Designing a minibinder against a CheX-like domain

The target is a chemotaxis phosphatase CheX-like domain-containing protein from Methylococcales.

Target sequence: MISEEAQSSFAHIFKSAVTTNFCDYYNAMCEIDVIDDHKEITETEFSVLTITSTSFRFLTLLHFDTNESTIKYFANGSITDQEHENDNDAFLDQILEFCNLACGAMNRHLNDHYTYSGMSTPYVLTRPCLDFITDLNPGYIKHYRITINPSLILHATLCVCNFGNVDFSIDKSKADEITGELQML

Starting binder: GVPYIRLSNLSVKRQRFYLIAIPRFFDEPPLTPEEQVRVVDEAIEELSGGDISSAEEVYEELKEILNR

Computed backbone of the complex, before any changes:
């Protein structure tokens, strides 16, 4: 069983990591909302990163398409306008770099409470595989819409598979908003 | 960039298997070496159907996924 407090803590860690690594770097505002049904997720592929401790597996799925808005946002002018953004691998490298940074941040927060045992290399699956996530027997699944102003929408899925009872709370004062104290460091 | 493994070109059946199998290699307590071999051997047999070329492909995929 995953306690309500632990569920809230996982959600907070996720939201903080997404805000920091997907939005603040580009000085963009983001809004993260729970969505009721994964059928609203239309992106054709998703990346998976797994964080495992003695008590759980924590899978973070980021759903993405190679559309103009997503390419433009993650390129942020760093990819030249060479011939139609000429390299899908460079685009995917950028997205997965941010996923890896976000998951690393989540792992550091979790490591305050649990000994980290592994973080997988990111791997990419097609959207139909989302229908099989329940085969992992998760204790917690949440789907999120990430709205990044002015016009980018991404989706993510958290899937936590507990090996027993999971109960913890994060120290929100230590985690601090992504504000001044983190910038001073 | 960051190393990653793109599996989206594979059949949905193979992708489903990897979605379920990959996290197990990071479990606590860790799989024993014998258990790891069994999981890998079962995956190769199931996904390849006994075909040698497919078995080699599955083996290389698993090696890449689990090398870390």
């Amino acid at each position: 069983m995953i306690s309500e407090e632990a569920q809230s803590s996982f959600a907070h860690i996720f939201k903080s990591a997404v805000t920091t690594n997907f939005c603040d770097y580009y000085n963009a505002m983001c809004e993260i909302d729970v969505i009721d049904d994964h059928k609203e997720i239309t992106e054709t592929e998703f990346s998976v990163l797994t964080i495992t401790s003695t008590s759980f597996r924590f899978l973070t799925l980021l759903h993405f398409d190679t559309n103009e808005s997503t390419i433009k946002y993650f390129a942020n002018g760093s990819i030249t306008d060479q011939e139609h953004e000429n390299d899908n691998d460079a685009f995917l490298d950028q997205i997965l770099e941010f996923c890896n940074l976000a998951c690393g941040a989540m792992n550091r927060h979790l490591n305050d409470h649990y000994t980290y045992s592994g973080m997988s290399t990111p791997y990419v699956l097609t959207r139909p595989c989302l229908d099989f996530i329940t085969d992992l027997n998760p204790g917690y699944i949440k789907h999120y819409r990430i709205t990044i102003n002015p016009s980018l929408i991404l989706h993510a899925t958290l899937c936590v598979c507990n090996f027993g009872n999971v109960d913890f709370s994060i120290d929100k004062s230590k985690a601090d908003e992504i504000t001044g104290e983190l910038q001073m460091l | 960039g960051v190393p990653y493994i793109r599996l989206s070109n594979l059949s949905v059946k193979r992708q489903r298997f990897y979605l379920i199998a990959i996290p197990r290699f990071f479990d606590e307590p860790p799989l024993t070496p014998e258990e790891q071999v069994r999981v890998v051997d079962e995956a190769i047999e199931e996904l390849s159907g006994g075909d040698i070329s497919s078995a080699e492909e599955v083996y290389e995929e698993l090696k890449e996924i689990l090398n870390r």

Nothing here is measured in the lab: every structure and every effect on binding is a model's prediction.

1. Problem: Determine whether the binder mutant F17L retains, exceeds or falls short of the predicted binding of the baseline, the best design so far. Solution: It retains it, and the starting design stays the baseline. Neither phenylalanine nor leucine at this first-helix position keeps in contact with the target, which probably explains the tolerance.

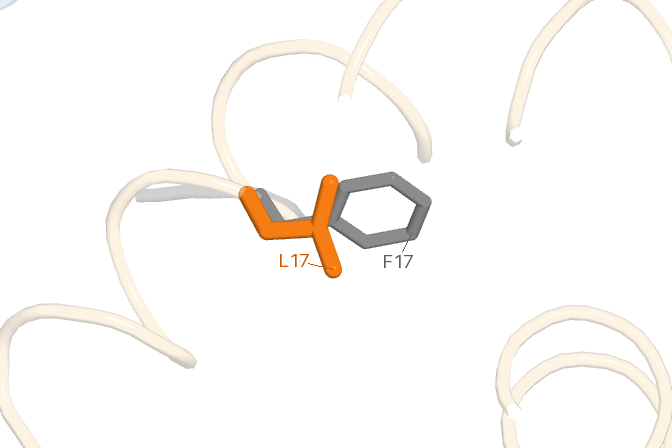
F17L, with no target residue near enough to draw; close-ups show old side chains in gray, new ones in orange and target residues in blue. Throughout, dashed lines are the polar contacts of just the one model drawn; the discussion ignores those that don't recur across predictions.

2. Problem: True or false: L19M would cost the binder some of its binding. Solution: False; predicted binding is retained, and the baseline stands. From the first helix, leucine nestles against target L125, F132, I133 and L136. Methionine reaches only L125 and F132, and binder V12 loses target F132, but another hydrophobic side chain seems adequate for this greasy patch.

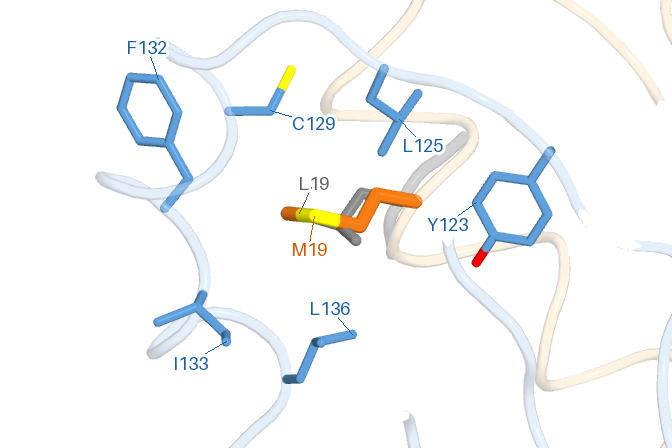
L19M among target Y123, L125, C129, F132, I133 and L136.

3. Problem: Does R16E improve binding to the target? Solution: No, it makes predicted binding worse and is dropped. This first-helix arginine lies against target F132 and forms a salt bridge with target D135. Glutamate still touches F132 but puts a negative charge beside D135, so attraction likely turns into repulsion.

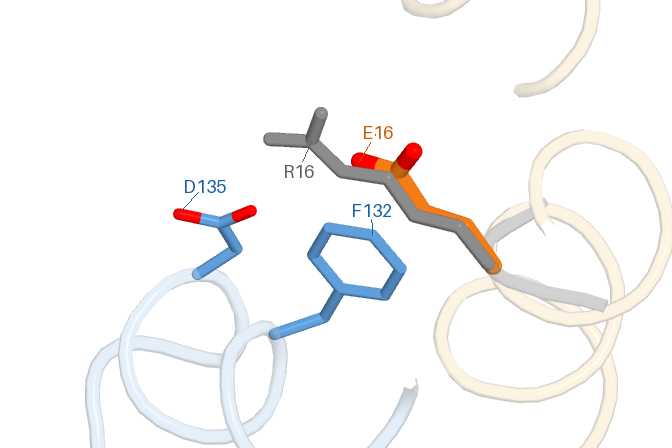
R16E beside target F132 and D135.

4. Problem: Determine whether the mutant with Y4N, L19H and I20L retains, exceeds or falls short of the baseline's binding. Solution: It is predicted to fall far short and is discarded. In the baseline, Y4 in the N-terminal loop covers target L92, L96 and P122, L19 meets the target's F132 patch, and neighbouring I20 touches target D135. The mutant cannot be placed reliably, so its contacts are unknown. More polar side chains may suit these hydrophobic surfaces poorly, but no single replacement can be blamed.

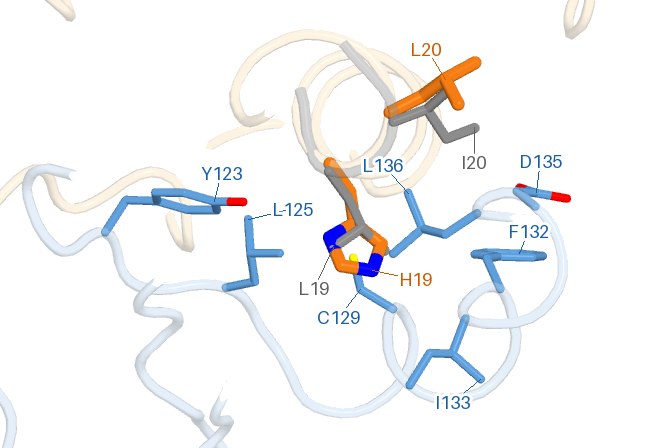
L19H and I20L with target residues including L125, F132, D135 and L136.

5. Problem: True or false: P29H, D51E and E61K together would cost the binder some binding. Solution: False; it gains greatly in predicted binding, and this mutant becomes the baseline. Positions 29 and 51 lie in loops and 61 in the third helix, and none holds a target contact before or after. Elsewhere, binder I5 gains target Y123, binder D27 gains a hydrogen bond to target T52, and binder E28 loses target S117. The effect may be indirect, and the contacts do not reveal which replacement matters.

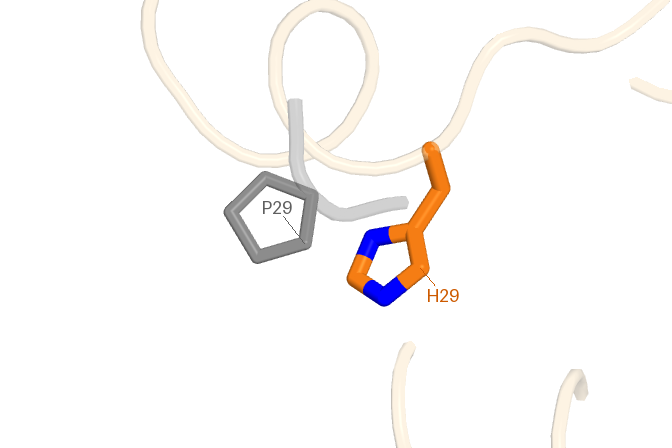
P29H, with the unedited binder overlaid on the mutant's pose and no target residue near enough to draw.

6. Problem: Do P23Q, D27E and Q36R together improve binding? Solution: No, they are predicted to be roughly neutral and are not kept. In the first helix, Q23 trades proline's contacts with target R57 and L59 for hydrogen bonds to target T50 and Y123. Binder E27 keeps the salt bridge to R57 but loses the hydrogen bond to target T52. In the second helix, R36 bonds to target T121 and the M119 backbone instead of Y123. These exchanges may cancel out.

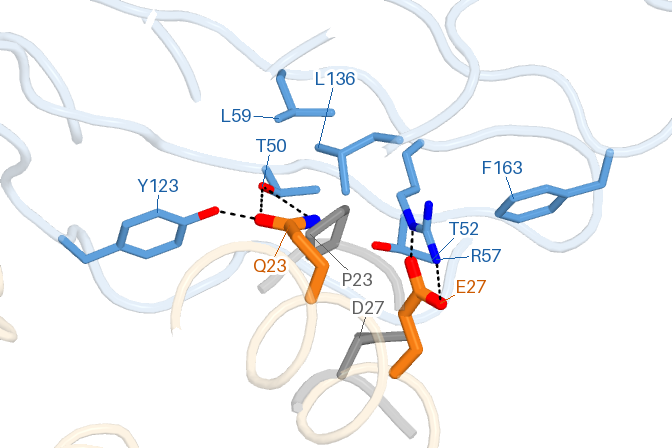
P23Q and D27E with target residues including T50, T52, R57, L59 and Y123.

7. Problem: Determine whether L7R retains, exceeds or falls short of the baseline's binding. Solution: It retains the predicted binding, leaving the baseline unchanged. In the N-terminal loop, arginine gives up leucine's contacts with target Y123 and L125 but preserves the backbone hydrogen bonding to target V124. Binder D27 also loses its hydrogen bond to target T52. Leucine's side-chain contacts therefore appear dispensable.

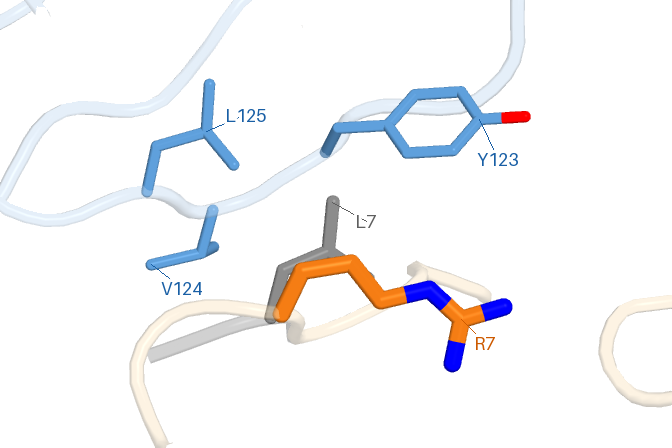
L7R alongside target Y123, V124 and L125.

8. Problem: True or false: Y4V would cost the binder some binding. Solution: True, predicted binding weakens, so Y4 stays. Valine still touches target L96 and P122 but misses L92, suggesting that this hydrophobic surface rewards the reach of a large ring. The salt bridge from binder D27 to target R57 also disappears, which may contribute.

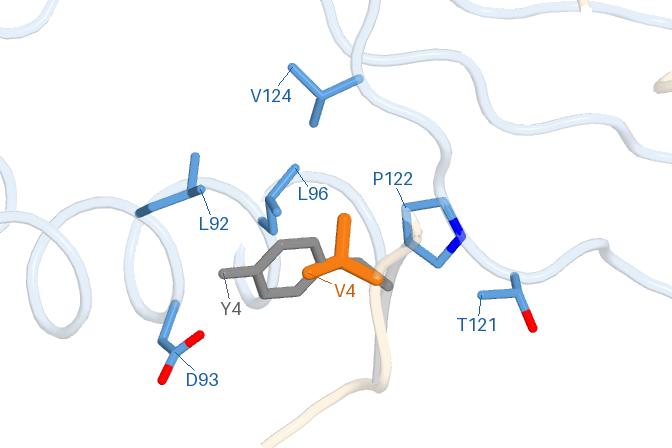
Y4V with target L92, D93, L96, T121, P122 and V124.

9. Problem: Does R24F improve binding to the target? Solution: No, it makes predicted binding far worse and is dropped. Arginine and phenylalanine at this first-helix position both only graze target R57, and elsewhere binder D27 loses its snug fit against target T52. The contacts do not explain so large a loss.

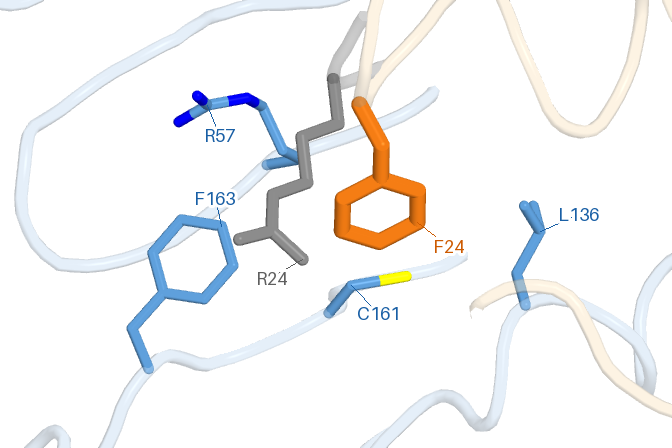
R24F near target R57, L136, C161 and F163.

10. Problem: Determine whether Q15I retains, exceeds or falls short of the baseline's binding. Solution: It falls far short in the prediction, so Q15 stays. From the first helix, glutamine hydrogen-bonds to both the backbone and the side chain of target T126 while resting against target L125 and C129. Isoleucine keeps the L125 and C129 contacts, but its side chain cannot form hydrogen bonds, the likely cause of the loss.

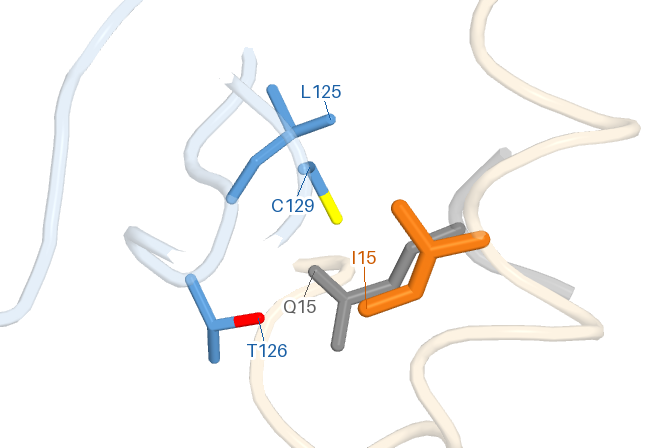
Q15I beside target L125, T126 and C129.

11. Problem: True or false: V2S, I22M and E28F together would cost the binder some binding. Solution: True, predicted binding drops, and none is kept. Near the N-terminus, serine exchanges valine's close fit against target E97, N100 and P122 for hydrogen bonds to E97 and N100. In the first helix, M22 touches target Y123 as isoleucine does, while F28 lacks even glutamate's faint contact with target R57. The new bonds may not repay the lost nonpolar contact, though the replacements cannot be judged separately.

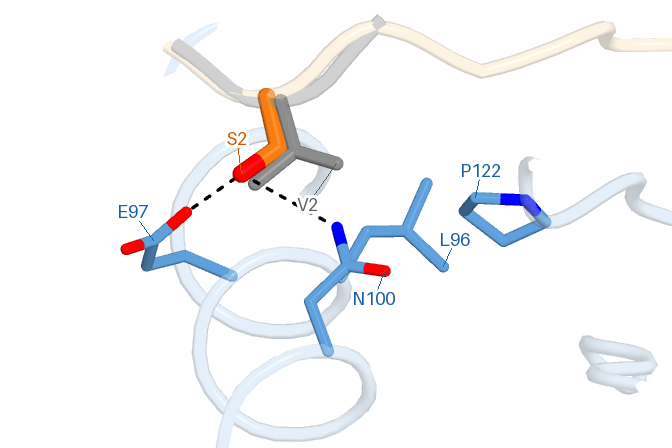
V2S with target L96, E97, N100 and P122.

12. Problem: Do L7K, S8N and D27L together improve binding? Solution: No, the predicted effect is roughly neutral, and the baseline stands. Binder K7 keeps the backbone pairing with target V124 and still touches target L125. Next in the loop, N8 preserves the hydrogen bond to target E45 and also lies along V124 and L125. Binder L27 rests on target T50 and T52 without a salt bridge to target R57, so that bridge seems either dispensable or compensated for.

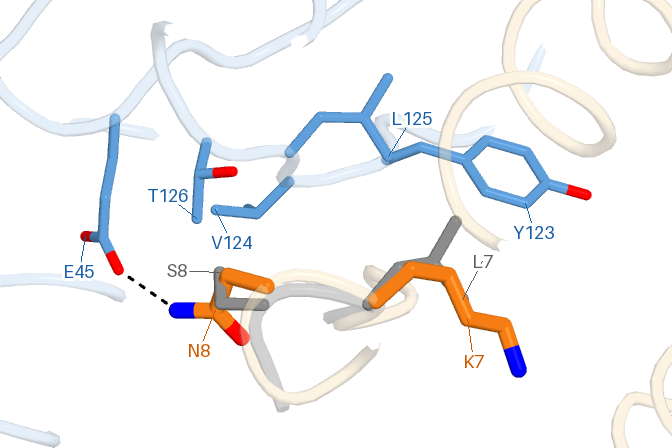
S8N and L7K with target E45, Y123, V124, L125 and T126.

13. Problem: Determine whether L7E retains, exceeds or falls short of the baseline's binding. Solution: It is predicted to fall short and is dropped. Glutamate keeps the backbone pairing with target V124 and loses target Y123 and L125. Arginine does the same without penalty, so charge is the likelier cause, perhaps through repulsion from target E45, which this loop passes.

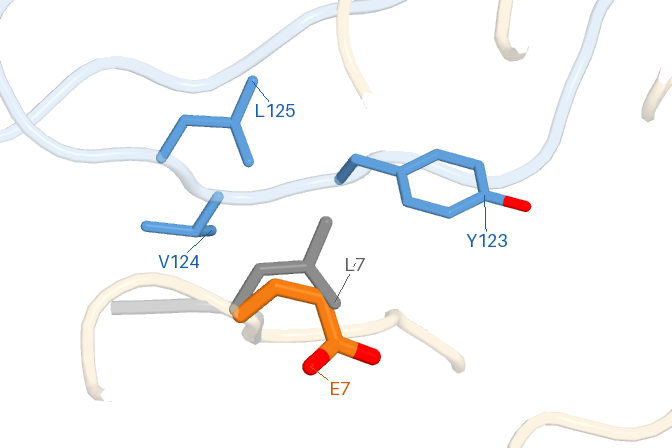
L7E alongside target Y123, V124 and L125.

14. Problem: True or false: Y4M, L7W and P23Y together would cost the binder some binding. Solution: True, some predicted binding is lost, and the baseline stands. Binder M4 touches target L96 and V124 but misses L92 and P122. Binder W7 loses target Y123, and Y23 loses target L59 and the hydrogen bond to R57. The binder shifts, breaking the backbone bond between its I5 and target P122. Bulky rings may unseat it, but losing Y4 could matter too.

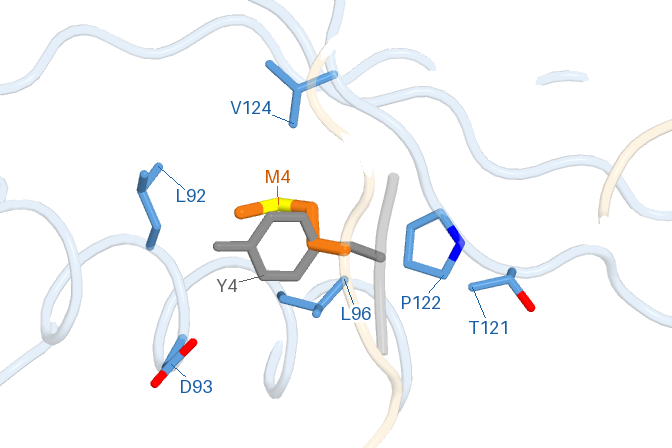
Y4M with target L92, D93, L96, T121, P122 and V124.

15. Problem: Does P23V improve binding to the target? Solution: Yes, predicted binding improves, and this mutant becomes the baseline. Valine stays against target R57 and L136 but loses L59 and the backbone hydrogen bond to R57, so the contacts do not explain the gain. Proline lacks the amide hydrogen that a helix normally uses, and replacing it may steady the first helix.

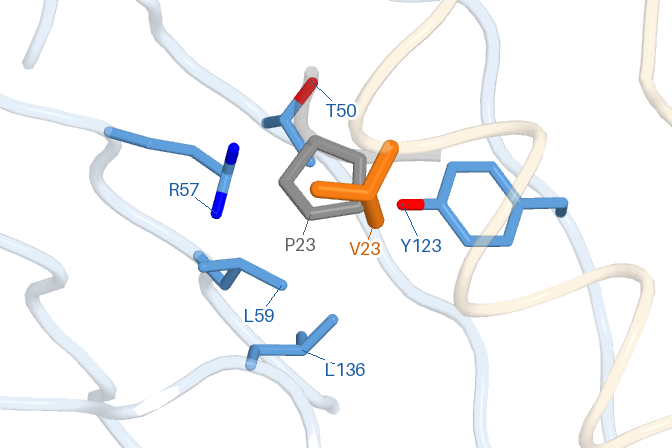
P23V among target T50, R57, L59, Y123 and L136.

16. Problem: Determine whether I5L retains, exceeds or falls short of the baseline's binding. Solution: It retains the predicted binding, and I5 stays. In the N-terminal loop, both isomers lie against target T121 and Y123 and pair through their backbones with target P122 and V124. Side-chain branching appears to matter little here.

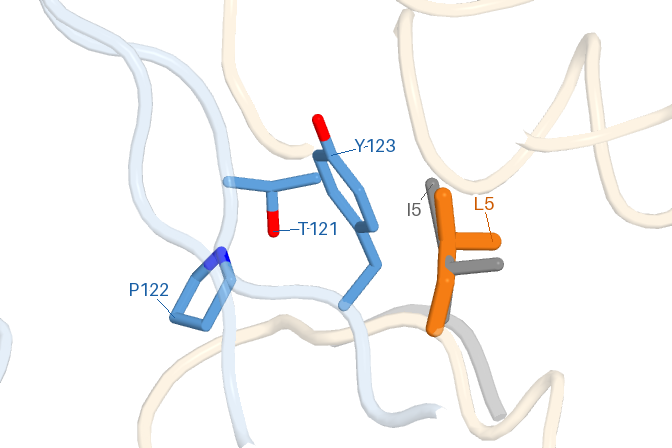
I5L beside target T121, P122 and Y123.

17. Problem: True or false: S8I, R16Y and Q36T together would cost the binder some binding. Solution: True, predicted binding weakens, and none is kept. Binder I8 loses serine's hydrogen bond to target E45 and its backbone pairing with V124. Binder Y16 offers target D135 a hydrogen bond in place of a salt bridge, and T36 no longer bonds to the backbone of target T121. Binder R6 also loses its salt bridge to E45. This thinning of polar contacts is a plausible cause, though no replacement is isolated.

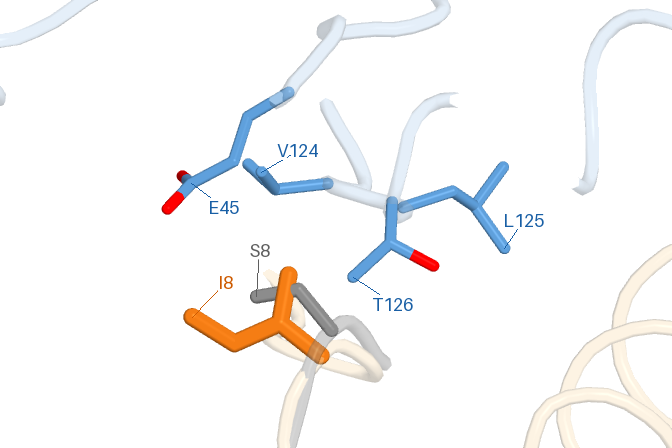
S8I with target E45, V124, L125 and T126.

The best design is mutant 15, which carries P23V, P29H, D51E and E61K. It is predicted to bind far better than the start, with a confidently modelled interface.

Final binder: GVPYIRLSNLSVKRQRFYLIAIVRFFDEHPLTPEEQVRVVDEAIEELSGGEISSAEEVYEKLKEILNR

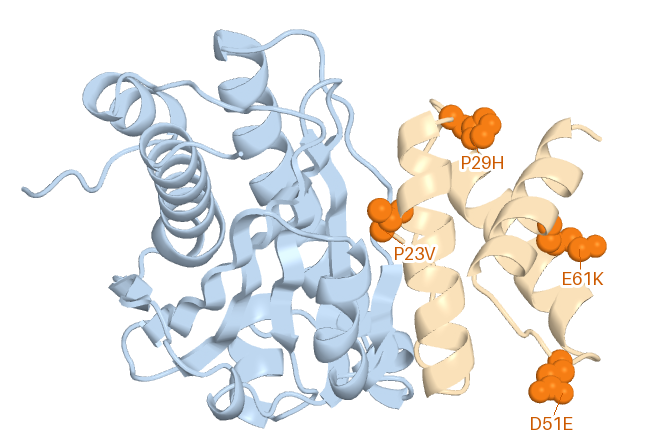
The final complex, with the target in pale blue, the binder in pale orange and side chains that differ from the start as orange spheres.

The predictions favor a binder whose N-terminal loop pairs with the target backbone at P122 and V124, through binder positions 5, 7 and 8. Position 4 does best with tyrosine, which spans target L92, L96 and P122. Position 5 accepts isoleucine or leucine, position 7 leucine or a positive residue, and position 8 seems suited to a small hydrogen-bonding partner for target E45.

On the binder's first helix, they favor glutamine at 15 for target T126, arginine at 16 for target F132 and D135, a hydrophobic residue at 19, and valine over proline at 23. They also favor keeping R24 and the combination of H29, E51 and K61, although these make little or no direct contact. They argue against a negative charge at binder position 7 or 16, a small side chain at 4, a nonpolar one at 15, and phenylalanine at 24.